Client: What is the most distinctive residue of the site on this target, the LpdD-like chaperone-like domain-containing protein from Candidatus Hadarchaeia?

Consultant: An arginine midway along a helix, with glutamates and glutamines to one side and lysines to the other. Every structure and effect on binding we discuss is computed, not measured.

Client: Here is the target: MEESCLRISVGKGKHRVQLALLLAGKDIVTVISGGDHPHVGAVAVAISRPSRKNPDKLSATSSTFTLVGHKDDVVAKSASEELARELNRVVVVSAGIHLNNASEIDIQELVQNSQRAVKKAINILKKRTDLKS

And the starting minibinder: NEERDRMNRRLLRHSIRKLRRGVKALRKRMKKRGLMRKEWIKALRKAGRKNREIARAFEAGEDVEELMAINKKLDDEFFMLELAVEAAEKALQ

Structure prediction before any mutation:
Amino acid sequence: MEESCLRISVGKGKHRVQLALLLAGKDIVTVISGGDHPHVGAVAVAISRPSRKNPDKLSATSSTFTLVGHKDDVVAKSASEELARELNRVVVVSAGIHLNNASEIDIQELVQNSQRAVKKAINILKKRTDLKS
Amino acid sequence: NEERDRMNRRLLRHSIRKLRRGVKALRKRMKKRGLMRKEWIKALRKAGRKNREIARAFEAGEDVEELMAINKKLDDEFFMLELAVEAAEKALQ
Repeated sequence: MEESCLRISVGKGKHRVQLALLLAGKDIVTVISGGDHPHVGAVAVAISRPSRKNPDKLSATSSTFTLVGHKDDVVAKSASEELARELNRVVVVSAGIHLNNASEIDIQELVQNSQRAVKKAINILKKRTDLKS
Repeated sequence: NEERDRMNRRLLRHSIRKLRRGVKALRKRMKKRGLMRKEWIKALRKAGRKNREIARAFEAGEDVEELMAINKKLDDEFFMLELAVEAAEKALQ
């Protein structure tokens, strides 16, 4: 179904980040890519669980496999945990963001745009869930 | 270290200015679309006020890492407002 696939773009030009999210039954597979050479730099898998500090809230536990670059693993881990916690599902995230000669501002923009793409995906999916429940 | 502090000041300055521009742009966009709802106008004014407070604290030399955390929270809240406006714009079409 088309509702099982979501595509989001945040940012423009060299700072653009794309997110593609696919529902696999209840579970979620997401690809986050950006910059001038999108790739697979890291993969993270996260599950939700009750928070130890507040069992009425969810938290997340994740595992990350880093292939290339340190920022991709941070992006993949953070995105998988946020998606799993907020949507209460098993989540896989592949992240691959690369920009040649990236300044520190370029890196900040790409990381922010990846975080915003995730927040937008959650916002869209929660509206669908609320309407169906 | 001094190099990390200089980098963080540069990153924070960029973020403060970007959010200021975003607040102005969203106000203009809302006006153009006729989407001047009371609760959104109030949220936009609060975001502008907080953005200016962060800018003043930054220029006064207050703790950069603390201000970065405050600014990130403000930026996230502002982005959620942008998404609400975007959804309402799509409903008009």

Consultant: That arginine is R116. Binder helix 1 lies along the target from E104 to Q112, and helix 3 continues from Q112 to N123. Contact residues numbered above 100 are the target's; the lower ones are the binder's. Each step modifies the working design, meaning the best so far.

Client: Do R to Y at position 10, E to N at 82 and E to Y at 86 make a better or a worse binder?

Consultant: A far worse one, by prediction. R10 packs on I105, E82 grazes R116 and E86 forms a salt bridge with K120. The variant has no reliable pose, so I cannot separate the substitutions' effects.

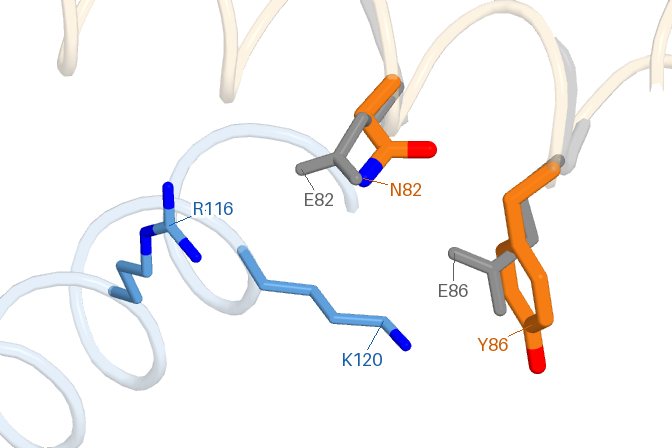
E to Y at 86 and E to N at 82 near R116 and K120, overlaid on the earlier pose, with old side chains gray, new ones orange and target residues blue. These views use one predicted model apiece and draw its polar contacts as dashes; the text goes by what most predictions agree on, which may be fewer bonds.

Client: Is D to L at position 75 an upgrade over the working design?

Consultant: No, it's a predicted downgrade. D75 hydrogen-bonds to Q112 and pairs with R116, whereas leucine only brushes them. The bond from S15 to Q108 also goes. This polar spot probably needs the carboxylate.

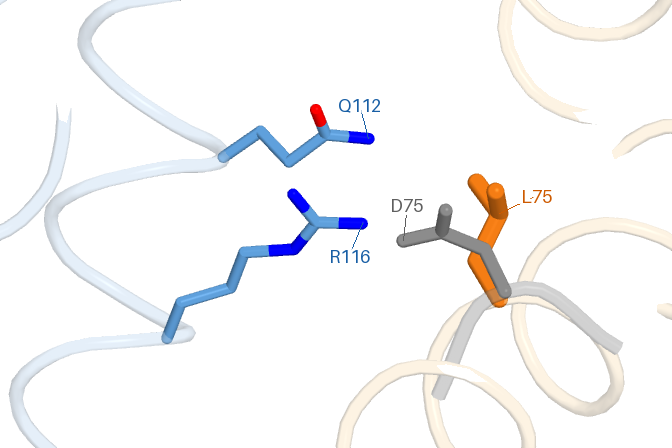
D to L at 75, with Q112 and R116.

Client: Does L to M at position 11 reduce affinity?

Consultant: Yes, predicted affinity falls. L11 packs against E104, I105 and Q108, with a backbone hydrogen bond to Q108. Methionine keeps only the Q108 contacts, and S15 loses its bond there. Leucine's compact, branched shape may fit better.

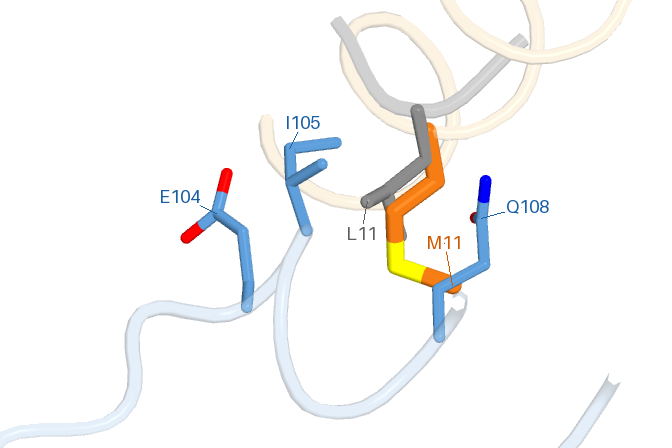
L to M at 11, with E104, I105 and Q108.

Client: Is the binder better or worse with A to E at position 87?

Consultant: Better, as modelled. Alanine hardly reaches K127, but the longer, negative glutamate forms a salt bridge with it and hydrogen-bonds to N123, which likely explains the gain. E87 joins the working design.

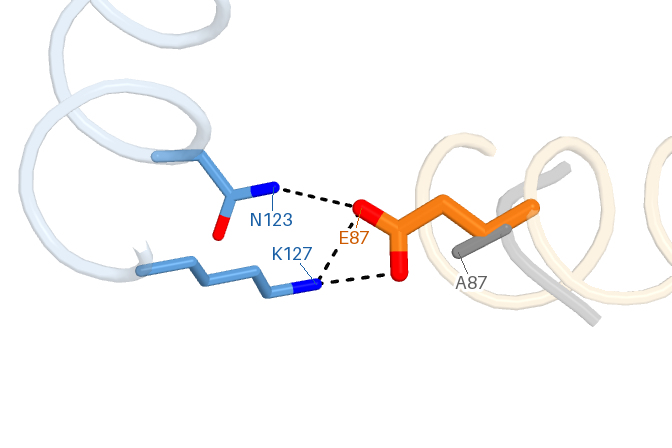
A to E at 87, with N123 and K127.

Client: Are L to V at position 11, E to M at 82 and E to S at 86 an upgrade?

Consultant: No, a large predicted downgrade, with no dependable pose. Valine shortens the side chain facing I105, and the other substitutions remove acids near R116 and K120. Any of them could contribute.

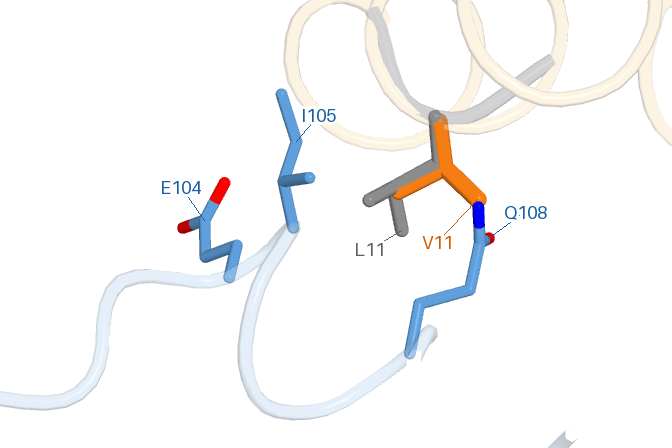
L to V at 11, overlaid on the earlier pose beside E104, I105 and Q108.

Client: Does L to W at position 83, in helix 3, lower affinity?

Consultant: Yes, it is expected to. Tryptophan keeps leucine's packing on K120 and N123 and adds I124. However, K18 loses its bond to Q112, M80 leaves N123, and E87 loses its salt bridge to K127. The bulky ring may shift how the binder sits.

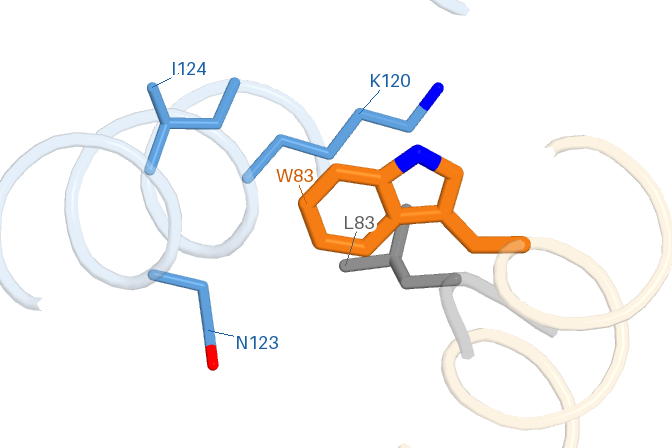
L to W at 83, with K120, N123 and I124.

Client: Do L to S at position 11, S to G at 15 and D to N at 76 give a better or a worse binder?

Consultant: A worse one, computationally. S11 hydrogen-bonds to Q108 but lacks leucine's packing, and G15 has no hydroxyl to bond with Q108. N76 still rests on K119, without the salt bridge D76 makes in the working design. The cost may be shared.

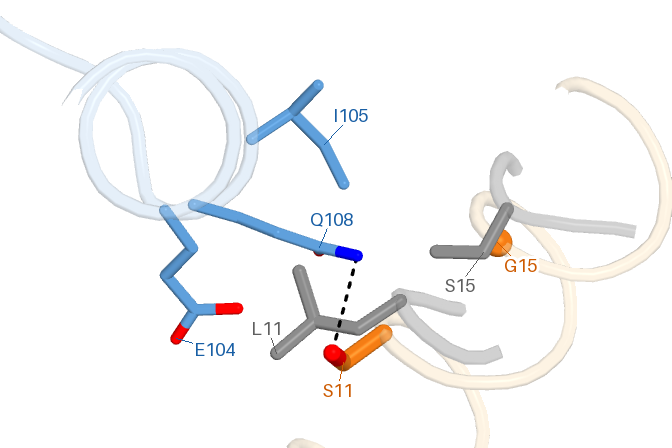
L to S at 11 and S to G at 15, with E104, I105 and Q108.

Client: Would L to F at position 83 be an upgrade?

Consultant: No, it's a steep downgrade in the prediction. Like tryptophan, phenylalanine adds I124 to the K120 and N123 contacts while K18 loses its bond to Q112. Aromatic rings seem ill suited here, though the contacts don't explain why the smaller ring fares worse.

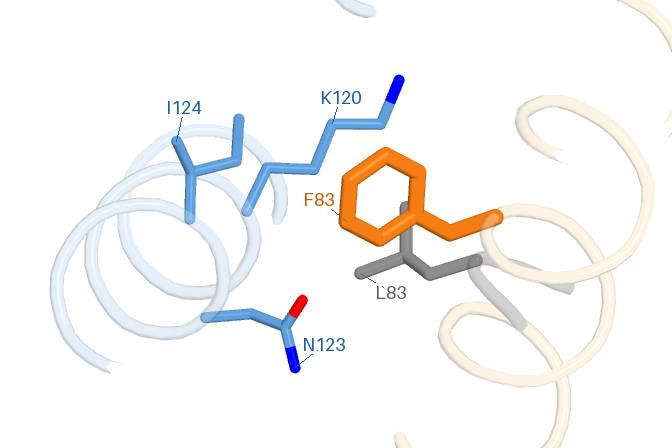
L to F at 83, with K120, N123 and I124.

Client: Does L to F at position 11 weaken binding?

Consultant: Yes, modelled binding weakens. Phenylalanine still packs on E104, I105 and Q108, and H14 gains packing on E109, but the backbone bond to Q108 disappears. Alongside methionine, this suggests leucine is favored for allowing both the packing and the bond.

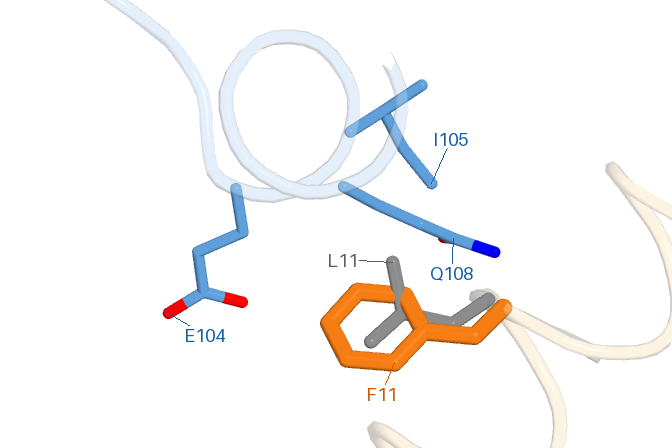
L to F at 11, with E104, I105 and Q108.

Client: Better or worse with E to P at position 82?

Consultant: Far worse, by prediction. E82 only skims R116, and proline makes no lasting contact. So small a loss hardly explains the result. More likely, proline, lacking a backbone amide hydrogen, distorts helix 3 amid its binding residues.

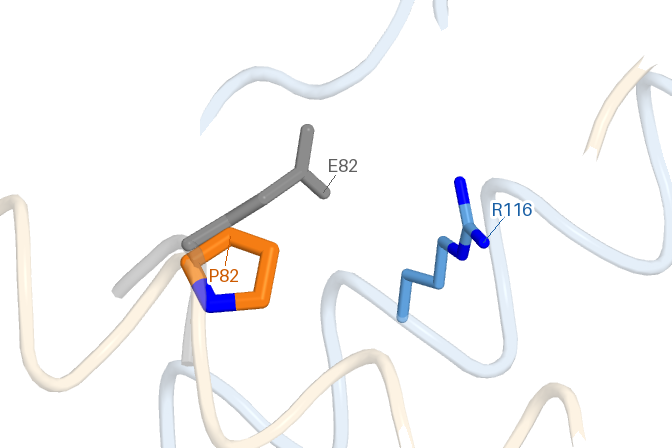
E to P at 82, with R116.

Client: Do S to A at position 15, D to K at 75 and F to H at 79 upgrade the working design?

Consultant: No, they're a major computed downgrade, and the pose is uncertain. They remove the hydroxyl that bonds to Q108, reverse the charge facing R116, and put a smaller, polar ring where F79 lies across R116, K119 and K120. None is tested alone in this step.

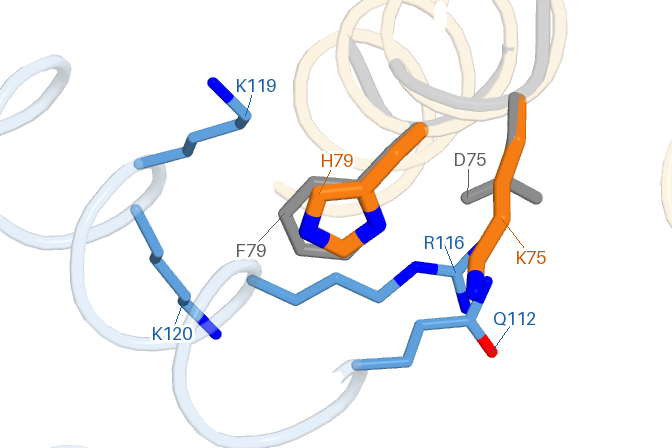
F to H at 79 and D to K at 75, overlaid on the earlier pose beside Q112, R116, K119 and K120.

Client: Do F to D at position 79, E to Y at 82 and E to N at 87 reduce affinity?

Consultant: Yes, predicted affinity drops sharply, with no trustworthy pose. Aspartate matches the charge of the basic patch but cannot cover its long carbon chains as F79 does. The acids near R116 and K127 go too, so the cause stays open.

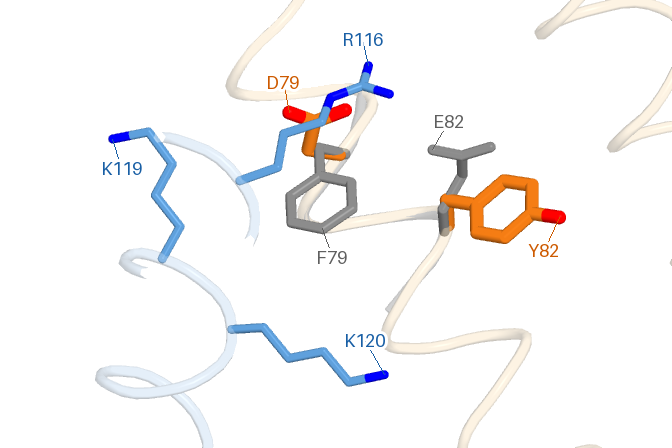
F to D at 79 and E to Y at 82, overlaid on the earlier pose beside R116, K119 and K120.

Client: Is the binder better or worse with D to N at position 75, E to T at 86 and E to R at 87?

Consultant: It is expected to be much worse, and cannot be placed confidently. The acids paired with R116, K120 and K127 all go, and one becomes positive. Together they plausibly spoil the charge match along helix 3.

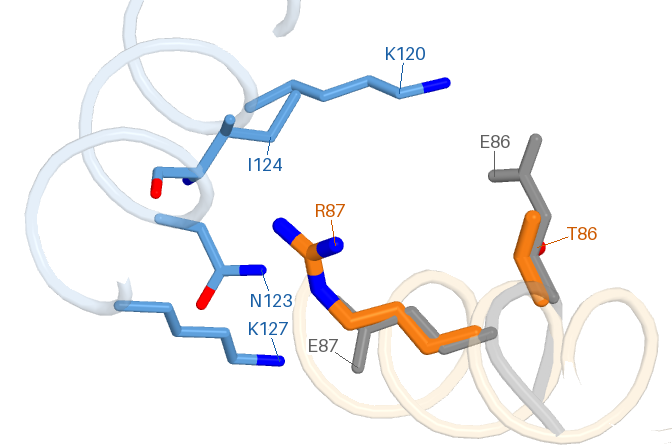
E to R at 87 and E to T at 86, overlaid on the earlier pose beside K120, N123, I124 and K127.

Client: Are S to N at position 15, K to H at 18 and E to P at 87 an upgrade?

Consultant: No, a large modelled downgrade without a reliable pose. S15 bonds to Q108, while K18 pairs with E109 and bonds to Q112. Shorter, mostly neutral histidine is probably a poor stand-in, but proline also removes the partner of K127 and may disturb helix 3.

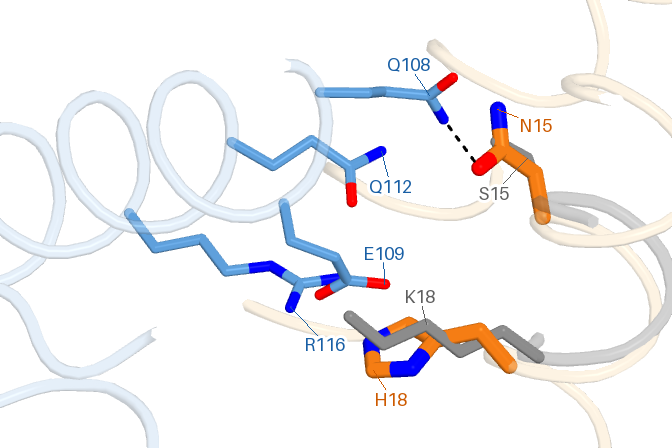
K to H at 18 and S to N at 15, with Q108, E109, Q112 and R116.

Client: Do D to T at position 75, D to G at 76 and L to D at 83 lower affinity?

Consultant: Yes, by prediction. D83 pairs with R116 and K120, E82 also pairs with R116, and F79 reaches Q112. But T75 only grazes Q112, G76 lets go of K119, positions 80 and 83 leave N123, and L11 loses its backbone bond. The new salt bridges apparently don't compensate.

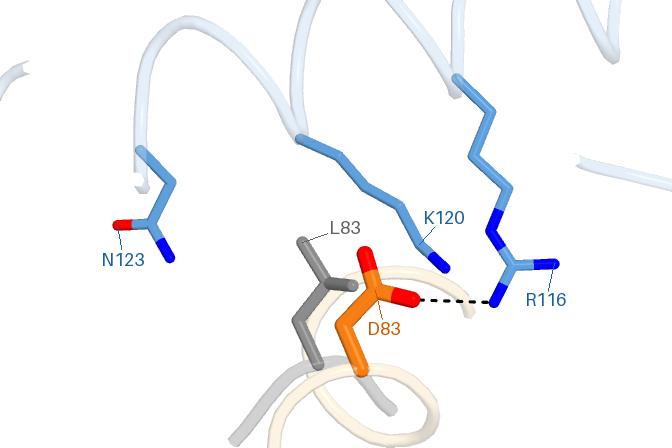
L to D at 83, with R116, K120 and N123.

Client: Does D to K at position 75, alone, make a better or a worse binder?

Consultant: A far worse one, as computed. Lysine still bonds to Q112 and packs on it, but the R116 salt bridge is gone, as are the bonds from S15 to Q108 and K18 to Q112. Leucine removes the charge and lysine reverses it, which may explain the larger penalty.

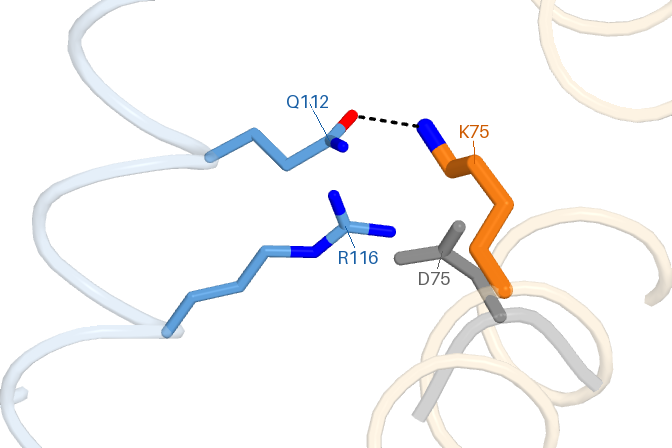
D to K at 75, with Q112 and R116.

Client: Are M to R at position 7, D to H at 76 and E to Q at 87 an upgrade?

Consultant: No, a severe predicted downgrade. R7 packs on E104 as methionine does, H76 still touches K119, and Q87 hydrogen-bonds to N123 and K127. Yet both lysines lose their salt bridges, and M80 leaves N123. Neutral contacts may not replace charge pairs, though R7 could also contribute.

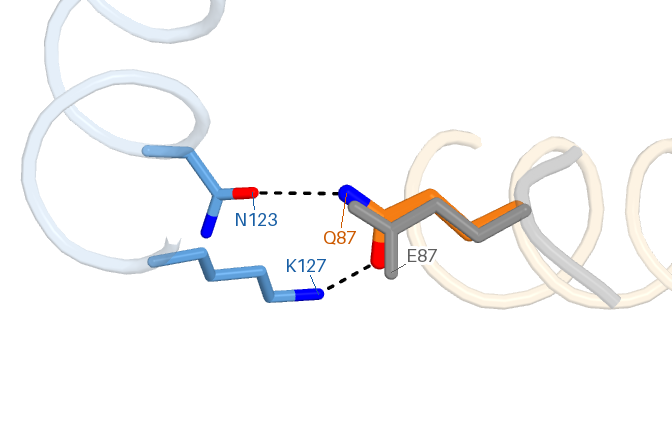
E to Q at 87, with N123 and K127.

Client: Do H to N at position 14, L to F at 83 and E to S at 86 weaken binding?

Consultant: Yes, greatly in the prediction, and no pose is dependable. H14 packs on I105 and bonds to E109, and E86 pairs with K120. Since F83 is very costly alone, this says little about the other two.

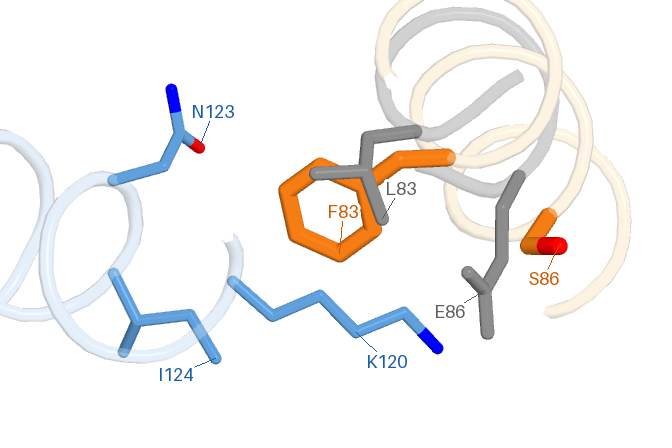
L to F at 83 and E to S at 86, overlaid on the earlier pose beside K120, N123 and I124.

Client: Better or worse with G to E at position 22, L to V at 74 and F to Y at 79?

Consultant: Better, by prediction, and all three are carried forward. G22 has no stable contact, whereas E22 forms a salt bridge from helix 1 to R116. Position 74 has no lasting target contact either way. Y79 packs on R116 and K119 but no longer K120. The new bridge is a plausible cause, though no variant isolates it.

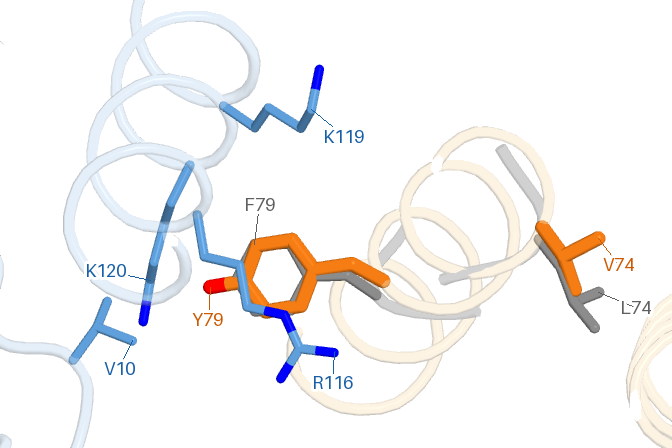
F to Y at 79 and L to V at 74, with the target's V10, R116, K119 and K120.

Client: Which design is best overall?

Consultant: That one, carrying E22, V74, Y79 and E87. It is predicted to bind far better than the start, with a confidently modelled interface.

Its sequence is: NEERDRMNRRLLRHSIRKLRREVKALRKRMKKRGLMRKEWIKALRKAGRKNREIARAFEAGEDVEELMAINKKVDDEFYMLELAVEEAEKALQ

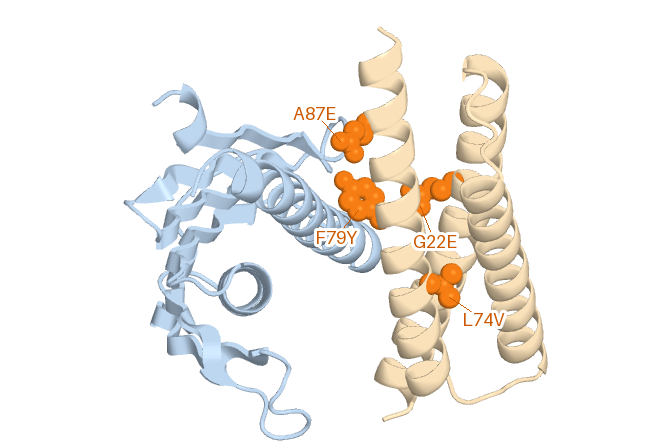
The final complex, with the target pale blue, the binder pale orange and side chains that differ from the start as orange spheres.

Client: So what does this target want from a binder?

Consultant: The predictions favor acids along its basic stretch: D75 and E22 at R116, D76 at K119, E86 at K120 and E87 at K127. Single substitutions support D75 and E87 most directly. Between the acids, they favor an aromatic ring at 79 over R116 and K119, and leucine at 83 against K120, with M80 on N123.

At the acidic end, they favor leucine at 11 against E104, I105 and Q108. The best design also keeps M7 on E104, S15 bonded to Q108, H14 bonded to E109 and positive K18 paired with E109, though none of these is tested alone.

They disfavor leucine or lysine at 75, methionine or phenylalanine at 11, aromatic rings at 83, proline within helix 3, and new contacts that come at the expense of established ones.